Reading a minibinder against an ATP-binding protein, mutant by mutant

The target, an ATP-binding protein from Pseudomonas, possibly one domain of it: MLSWRNPVDFAKKEVGQVNIYLLLGSPGAGKSHYCSRNFTNVQVVSCDVIRESMFGSIRSYEIRQKVLQEIKNIVSGKVALRQDVVLDTTYFNELEARSFLFGFGGSVKVHAIYIATSLSDCLERNKMRATERVVSDEMVEMLYARISPPSDGERFESITIVN
The starting binder, a minibinder of 89 residues: MAKGMSEERRKKIYEKYGFDVKDFNPDKVEDQKKFLSKIDDNEDLEDIFFYFVFQVSKKVKDKKEKEKKLKELGKAFREKARIIKEAKQ

Backbone model:
């Protein structure tokens, strides 16, 4: 018998299992702060909406689809390497975009972490971010409106709500 | 370019769909259905969504009401975006 198949040694994770941790939230919600405190040994995929110059890509459906496809390619590479990944990006806030994550099969477990910060707090906190990460109030409001809250109708392994 | 929608873009939306986005009233939920029913293009939907978000931001002063309206607007537009995408497959 191989001792490495002992359930105690892998109580948190099955061999060959990949965990995808999806952070959901608006700019200013605190996704990056949560990530830095809770994920120290997991690769983080981050694509911040950081300037008005990126505003066009968020408004243009065609450009959004191109950026989303690039993020999907990165995630697919991590899964192929059997690496856990944390998704700290606004592009998967929308249900239609993140449904991709459920297509990898049973060895991939997707966990939602919803940083459910109020709009007013998001607006206030966004203004306190590093200069290169600050976006306009209108951008915060638009991205907040795009959030599809996680639901039991999706195939999440777990849903955590953080206020 | 204005933060909402250019006059030229508004005119093209009116010519295509028969409604003027300036008629949007954030105090009436049913107005979203009126504007969404004929939209068949995701780029048009994105521009209209941004304009409506801008109008809610400008006209709704109560923080809790604004938050609620933005959530409602987002839900309606996400559903429409899904329908348009499936219709083109």
């Amino acid at each position: 018998m191989l001792s490495w198949r002992n359930p105690v040694d892998f109580a948190k994770k099955e061999v060959g299992q990949v965990n995808i941790y999806l952070l959901l939230g608006s700019p200013g919600a605190g996704k990056s702060h949560y990530c830095s405190r809770n994920f120290t040994n997991v690769q983080v995929v981050s694509c911040d909406v950081i300037r008005e110059s990126m505003f066009g890509s968020i408004r243009s459906y065609e450009i959004r689809q191109k950026v989303l496809q690039e993020i999907k390619n990165i995630v697919s590479g991590k899964v192929a390497l059997r690496q856990d990944v944390v998704l700290d990006t606004t592009y998967f806030n929308e249900l239609e975009a993140r449904s991709f994550l459920f297509g990898f099969g049973g060895s991939v477990k997707v966990h939602a972490i919803y940083i459910a910060t109020s709009l007013s707090d998001c607006l206030e906190r966004n203004k306190m971010r590093a200069t290169e990460r600050v976006v306009s109030d209108e951008m915060v409001e638009m991205l907040y409106a795009r959030i599809s809250p996680p639901s039991d109708g999706e195939r999440f392994e777990s849903i955590t709500i953080v206020n | 370019m204005a933060k909402g929608m250019s006059e030229e873009r508004r005119k093209k939306i009116y010519e295509k769909y028969g409604f003027d986005v300036k008629d949007f009233n954030p105090d009436k939920v049913e107005d979203q259905k009126k504007f969404l029913s004929k939209i068949d293009d995701n780029e048009d939907l994105e521009d209209i969504f941004f304009y409506f978000v801008f109008q809610v931001s400008k006209k709704v002063k109560d923080k809790k009401e604004k938050e609620k309206k933005l959530k409602e607007l987002g839900k309606a537009f996400r559903e429409k975006a899904r329908i348009i995408k499936e219709a083109k497959q």

No one has measured any of this binding: the structures and the outcomes are all computed predictions.

The site on the target is mostly helical. One stretch offers Phe55, Arg59, Tyr61, Glu62 and Arg64, with Ser60 in a loop. Another offers Glu138, Glu141, Met142, Tyr144, Ala145 and Arg146. Around them sit Glu94, Glu96, Ser118, Leu119, Ser120, Ile147 and Ser148. So the surface mixes greasy patches with both acids and arginines. The binder meets it with two helices: helix 3, roughly residues 42 to 57, and helix 4, from about 63 to 85. Each mutant is compared with the incumbent, the best design so far. Try to guess each result before it comes.

The first mutant carries Glu43→Phe/Gly74→Ala. In the starting binder, Glu43 hydrogen-bonds to the target's Ser60 and to the backbone of Tyr61 and Glu62, though its charge sits close to Glu62's. Gly74 only grazes Ala145. Predicted status of this pair: affinity heavily diminished versus the incumbent, which stays. The model finds no trustworthy placement for either new residue. Phenylalanine can't replace the carboxylate's hydrogen bonds, which probably hurts, but the two edits aren't separated.

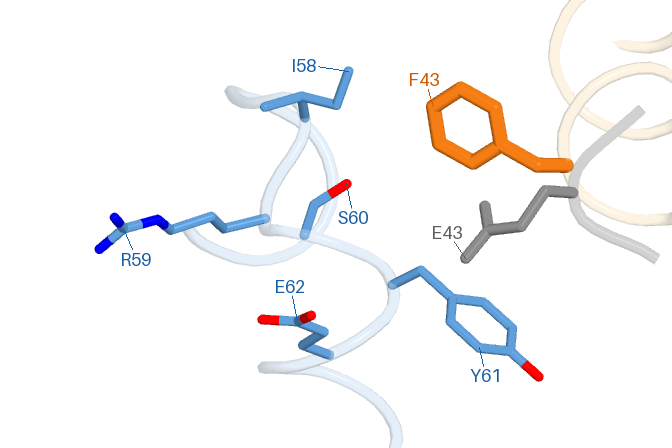
Close-up of Glu43→Phe, with the old side chain gray, the new one orange and the target's residues, including Ser60, Tyr61 and Glu62, blue. Each close-up shows one of several predicted models, with close polar atoms joined by dashes; a bond that most other predictions lack is treated as absent in the text.

Next, Phe54→Leu/Lys66→Glu. Phe54 just brushes the target's Glu138. Lys66 lies against Leu119 and forms a salt bridge with Glu141. It is this pair that is being evaluated, and the resulting binder is predicted to be a far looser binder of the target than the incumbent, which we keep. The whole pose changes, and neither new residue holds a steady contact. Lys66→Glu would put a negative charge where a positive one met Glu141, so repulsion is a likely contributor.

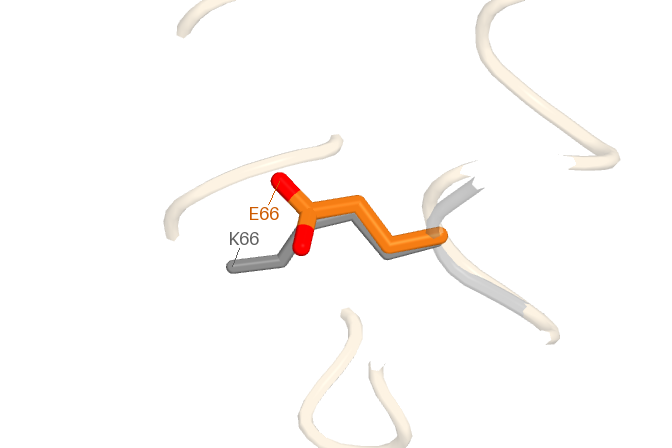
Close-up of Lys66→Glu, the old binder laid onto the new pose, with no target residue close enough to be drawn.

Now Glu43→Ala/Phe49→Tyr. Glu43 has the hydrogen bonds we have just seen; Phe49 sits against the target's Met142, Ala145 and Arg146. Under these edits, binding to the target is predicted to be much worse, and the incumbent holds. Ala43 touches only Tyr61, Tyr49 loses Ala145, and Lys66 loses Leu119. Alanine has no polar group to replace the lost hydrogen bonds, a plausible part of the drop.

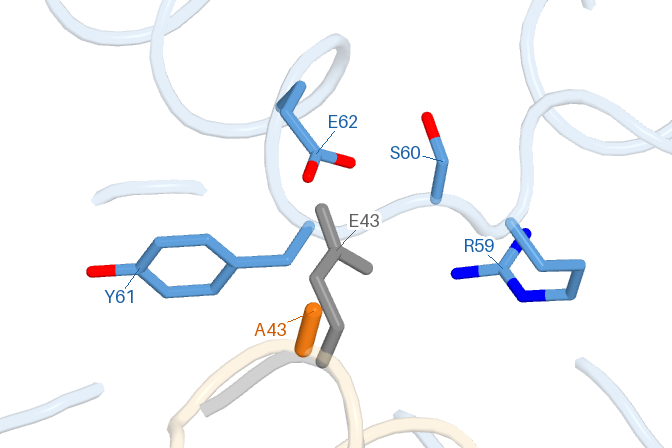
Close-up of Glu43→Ala, with the target's Arg59, Ser60, Tyr61 and Glu62.

The next mutant is Phe50→Tyr/Val53→Gly. Phe50 rests on the target's Arg59 and Met142, Val53 on Glu141 and Met142. In silico, the pair should lower affinity for the target by a wide margin, so the incumbent is unchanged. Neither residue is placed reliably. Glycine removes Val53's side chain and tends to loosen a helix, which may matter here, but we can't yet tell the edits apart.

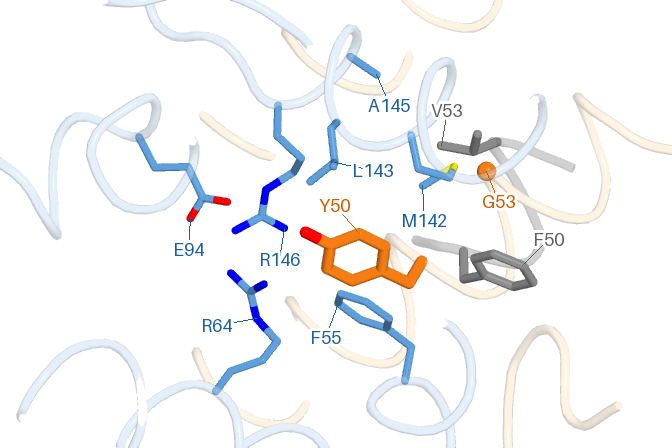
Close-up of Phe50→Tyr and Val53→Gly, with target residues including Phe55, Met142, Ala145 and Arg146.

Phe50→Tyr returns, this time as Phe50→Tyr/Leu70→Ile. Leu70 lies against the target's Glu141. As long as these edits are included, the model expects the binder to outbind the incumbent, so this mutant becomes the new incumbent. Tyr50 keeps Arg59 and Met142, Ile70 adds Ala145, and Glu67 reaches Ser118, while Arg78 gives up its contacts with Arg146. Tyrosine keeps the aromatic ring and adds a polar hydroxyl, which may suit this mixed surface. Since Tyr50 is acceptable here, suspicion in the previous mutant shifts toward Gly53.

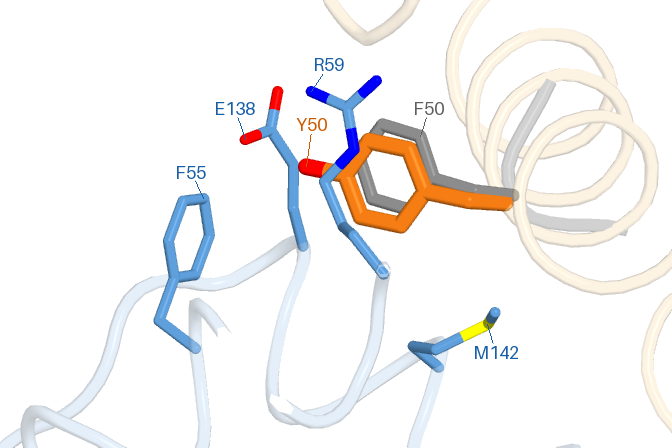
Close-up of Phe50→Tyr, with the target's Phe55, Arg59, Glu138 and Met142.

On that new background comes Glu43→Asp/Lys85→Arg. Glu43 still has its hydrogen bonds to Ser60 and the Tyr61 and Glu62 backbone; Lys85 forms a salt bridge with the target's Glu96. Predicted status: affinity diminished versus the incumbent, which stays. Asp43 keeps only the hydrogen bond to Tyr61's backbone. Arg85 keeps its salt bridge and adds packing on Glu96, but the hydrogen bond from the binder's Gly4 backbone to Arg59 disappears. Aspartate's shorter side chain may explain the lost reach at 43.

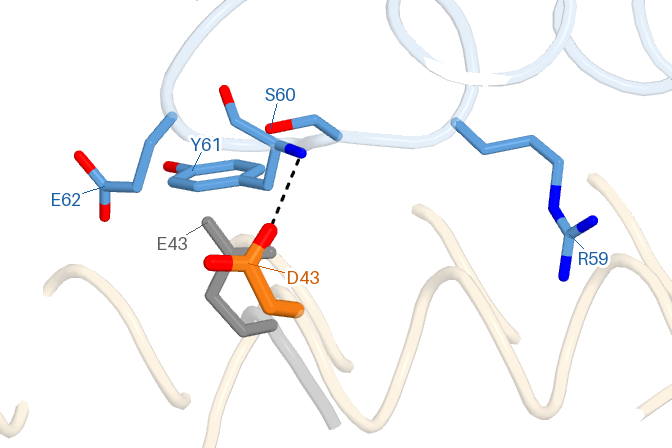
Close-up of Glu43→Asp, with the target's Arg59, Ser60, Tyr61 and Glu62.

Then Glu67→Asn/Lys71→Pro. Glu67 touches the target's Ser118 and Leu119 and both packs on and hydrogen-bonds to Tyr144; Lys71 also lies on Tyr144. It is this pair that is under evaluation, and the model returns a much looser binder of the target than the incumbent, so nothing is carried forward. Neither residue gets a dependable placement. Proline disrupts helices, and position 71 is inside one, so that is the likelier problem, though Asn67 is also shorter and uncharged.

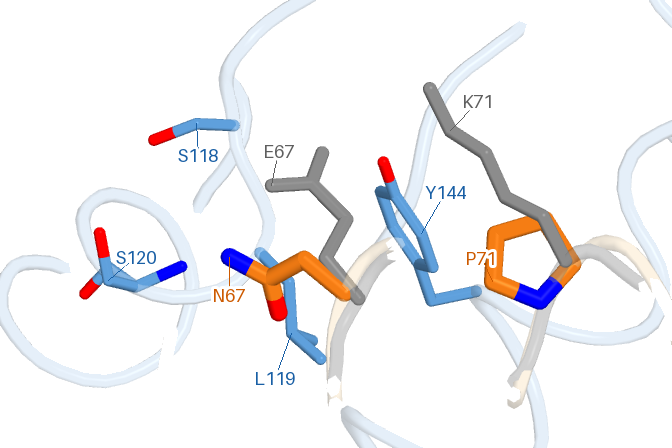
Close-up of Glu67→Asn and Lys71→Pro laid onto the earlier design's pose, with the target's Ser118, Leu119, Ser120 and Tyr144.

Next is Glu46→Gln/Ile70→Trp. Glu46 sits on the target's Tyr61 and forms salt bridges with Arg64 and Arg146; Ile70 sits against Glu141 and Ala145. Under these edits, binding to the target is predicted to be far worse, and the incumbent remains. No contacts can be read with confidence. Glutamine gives up the charge that pairs with two arginines, and tryptophan is much bulkier than isoleucine. Either could be responsible.

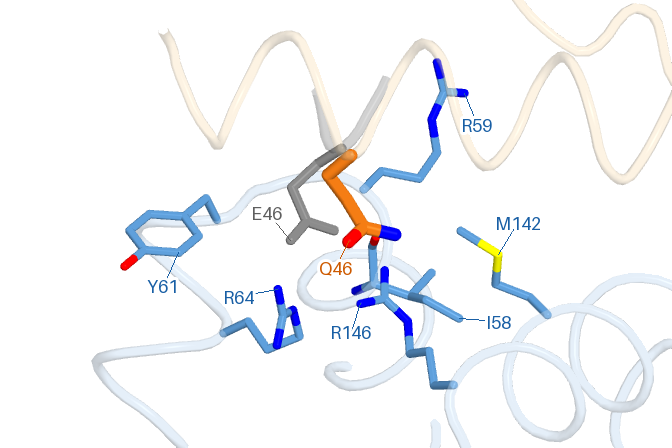
Close-up of Glu46→Gln laid onto the earlier design's pose, with target residues including Tyr61, Arg64 and Arg146.

Position 70 changes again in Glu43→Pro/Ile70→Gln. The old contacts are the familiar ones: Ser60, Tyr61 and Glu62 for Glu43, Glu141 and Ala145 for Ile70. In silico, this pair should lower affinity for the target severely, and the incumbent stays. The model commits to neither new side chain. Proline removes the carboxylate and strains the helix, which is probably costly; Gln70 also swaps a greasy side chain for a polar one.

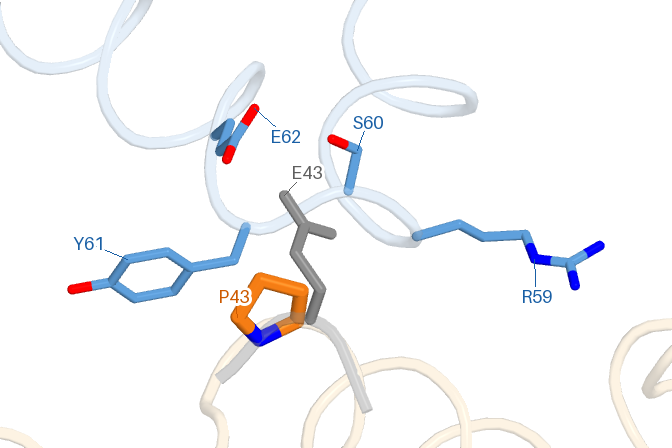
Close-up of Glu43→Pro laid onto the earlier design's pose, with the target's Arg59, Ser60, Tyr61 and Glu62.

Phe49→Trp/Lys85→His follows. Phe49 rests on the target's Met142, Ala145 and Arg146, and Lys85 has its salt bridge with Glu96. As long as these edits are included, the binder is expected to underperform the incumbent badly, so we leave them behind. Placement is again unreliable. Tryptophan may simply be too large for Phe49's spot, and histidine is a weaker positive partner than lysine; the data don't choose between them.

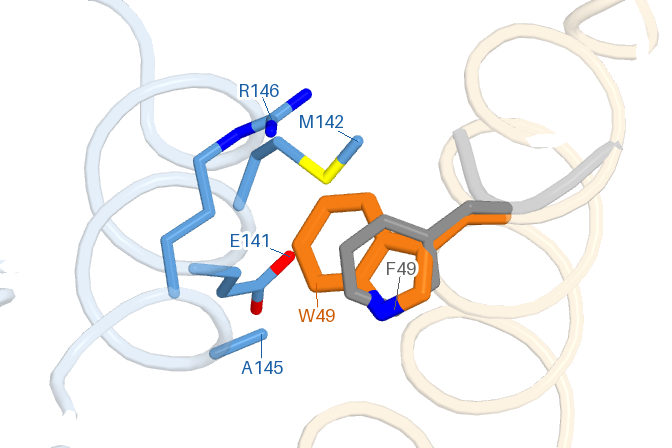
Close-up of Phe49→Trp laid onto the earlier design's pose, with the target's Glu141, Met142, Ala145 and Arg146.

The next mutant is Glu43→Asp/Glu46→Leu, which edits two neighbouring acids. Glu43 hydrogen-bonds around Ser60 to Glu62, and Glu46 pairs with Arg64 and Arg146. Predicted status: affinity strongly diminished versus the incumbent, which is kept. The new contacts are too uncertain to read. Leucine can't form Glu46's salt bridges, so the lost charge is a reasonable suspect.

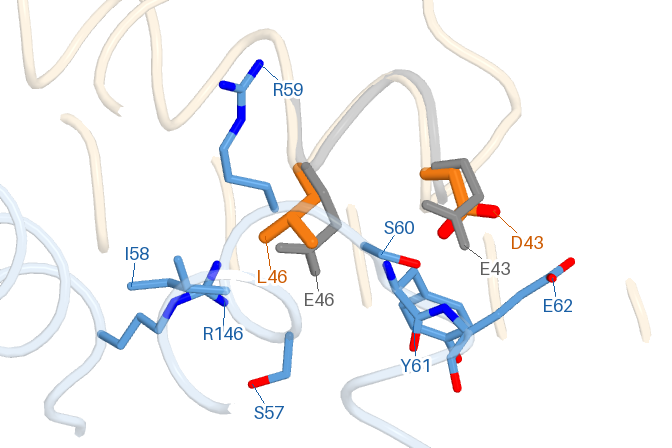
Close-up of Glu43→Asp and Glu46→Leu laid onto the earlier design's pose, with target residues including Ser60, Tyr61, Glu62 and Arg146.

Asn42→Gln/Glu43→Asp comes next. Asn42 lies against the target's Tyr61, right beside Glu43's hydrogen bonds. It is this pair that is being evaluated, and by prediction the result is a much looser binder of the target than the incumbent, which stays. Both edits are chemically mild, and with no reliable placement, the contacts don't explain so large a loss.

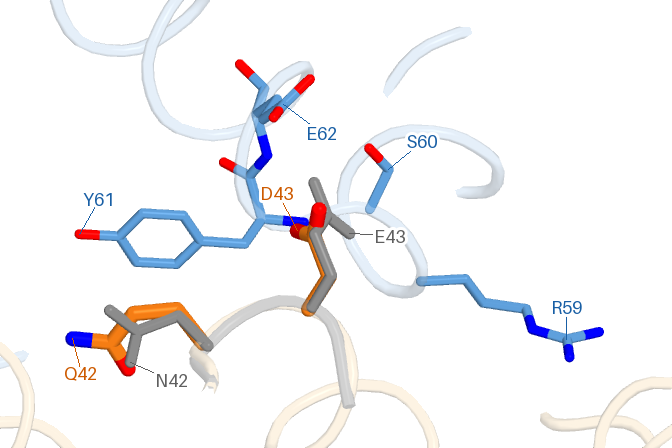
Close-up of Asn42→Gln and Glu43→Asp laid onto the earlier design's pose, with the target's Arg59, Ser60, Tyr61 and Glu62.

Now Asn42→Gly/Lys85→Arg, touching the same Tyr61 and Glu96 contacts. Under these edits, binding to the target is predicted to be worse, so the incumbent stays. Gly42 has no steady contact, whereas Arg85 keeps its salt bridge and adds packing on Glu96. Elsewhere, Glu43 loses Ser60 and Asp47 loses its salt bridge with Arg59. Glycine's missing side chain and extra flexibility may loosen this end of helix 3.

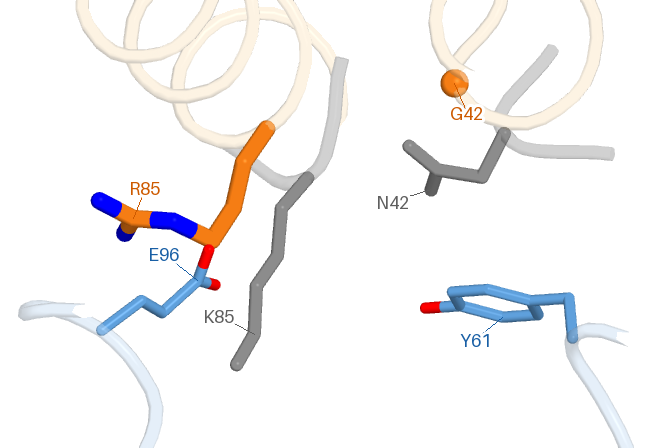
Close-up of Asn42→Gly and Lys85→Arg, with the target's Tyr61 and Glu96.

Phe54→Gln/Gly74→Pro edits two residues that merely skim the target, at Glu138 and Ala145. In silico, the pair should lower affinity for the target greatly, and the incumbent survives. Yet Gln54 now packs on Glu138 and Pro74 on Ala145. Against that, Asp47 loses its salt bridge with Arg59, and Arg78 its hydrogen bond to Ala145's backbone. Proline within helix 4 is a likely source of strain.

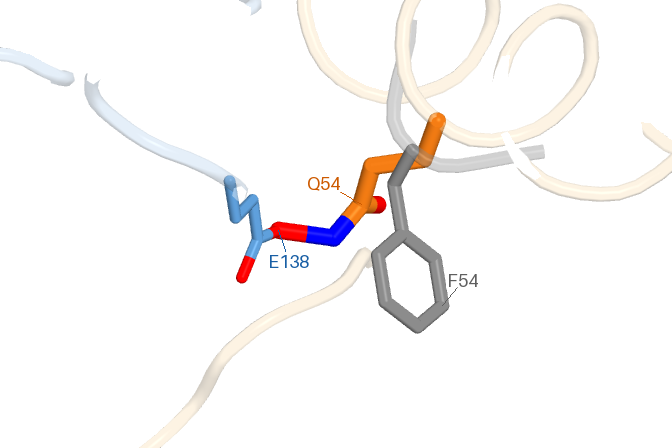
Close-up of Phe54→Gln, with the target's Glu138.

Next, Asn42→Gln/Arg78→His. Asn42 sits on Tyr61; Arg78 hydrogen-bonds to the target's Ser148 and to the backbone of Ala145 and Ile147. As long as these edits are included, the binder is predicted to outbind the incumbent, and it takes over that role. Gln42 still lies on Tyr61. His78 gives up the old partners for Glu94 and Arg146, including a hydrogen bond to Arg146's backbone. Histidine carries less positive charge beside Arg146, which may help, but the gain belongs to the pair.

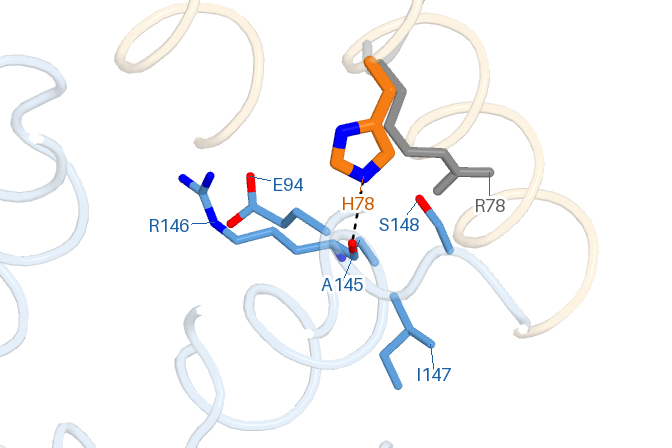
Close-up of Arg78→His, with the target's Glu94, Ala145, Arg146, Ile147 and Ser148.

On this background we take Glu43→Asp/Ser57→Gly. Glu43 has its usual hydrogen bonds, and Ser57 makes one to the target's Glu141. Predicted status: affinity sharply diminished versus the incumbent, which remains. Neither residue is placed convincingly. Glycine lacks the hydroxyl that met Glu141, and it loosens helices, so Gly57 may well contribute.

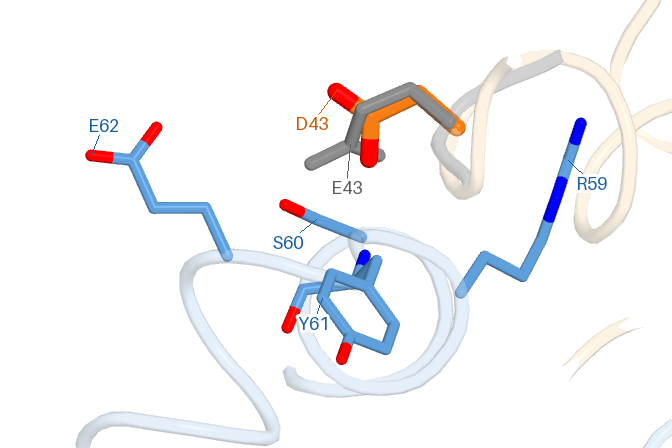
Close-up of Glu43→Asp laid onto the earlier design's pose, with the target's Arg59, Ser60, Tyr61 and Glu62.

Then Glu43→Asp/Lys63→Ser. Lys63 scarcely meets the target's Ser120. It is this pair that is being evaluated, and the resulting binder is predicted to be about as tight a binder of the target as the incumbent, which we keep for want of a gain. Asp43 retains only the hydrogen bond to Tyr61's backbone, and Ser63 has no steady contact. Asp43 is no longer crowded by Glu62's like charge, which may offset the lost bonds.

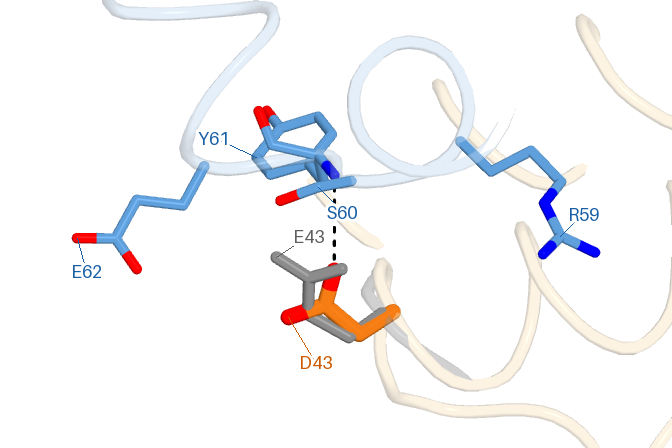
Close-up of Glu43→Asp, with the target's Arg59, Ser60, Tyr61 and Glu62.

That leaves the mutant with Asn42→Gln/Arg78→His as the overall best. With Phe50→Tyr/Leu70→Ile already in place, it differs from the start at four positions, and it is predicted to bind far better than the start.

The best design: MAKGMSEERRKKIYEKYGFDVKDFNPDKVEDQKKFLSKIDDQEDLEDIFYYFVFQVSKKVKDKKEKEKKIKELGKAFHEKARIIKEAKQ

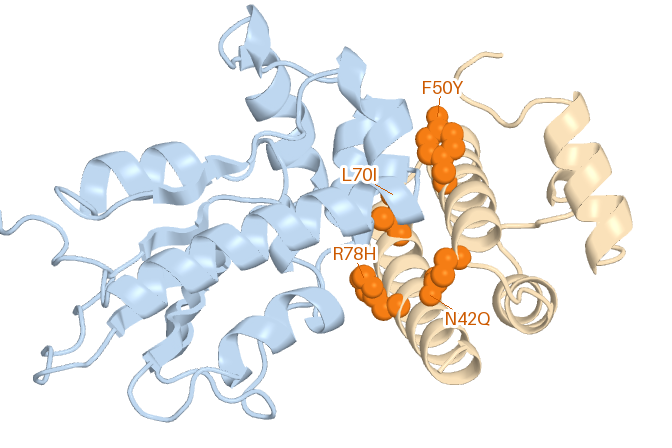
The whole final complex, target pale blue and binder pale orange, with the side chains that differ from the start, at 42, 50, 70 and 78, as orange spheres.

So what does this target want from a binder? The predictions favor a helix 3 with acids facing the target's arginines: Glu46 near Arg146 and Asp47 near Arg59. Both replacements at 46, Gln and Leu, come in badly losing pairs; Asp47 is never edited. Glu43 is the best-supported choice beside Ser60 and Tyr61. Phe, Ala and Pro there all appear in heavy losses, while Asp ranges from heavy loss to no real change, depending on its company.

Between the acids, keep an aromatic face: Phe49 against Ala145 and Arg146, and Tyr50 against Phe55, Arg59 and Met142. Tyr and Trp at 49 both sit in losing pairs. Val53 and Ser57 look worth keeping over glycine, again on paired evidence.

On helix 4, the predictions favor Glu67 by Leu119 and Tyr144, a mid-sized greasy Ile70 by Glu141 and Ala145, His78 by Glu94 and Arg146, and Lys85 by Glu96. Avoid a negative charge at 66, near Glu141. Avoid proline inside either helix: at 43, 71 and 74, it always comes with a large predicted loss. And because every mutant here carries two edits, treat each lesson as a lead to test one edit at a time.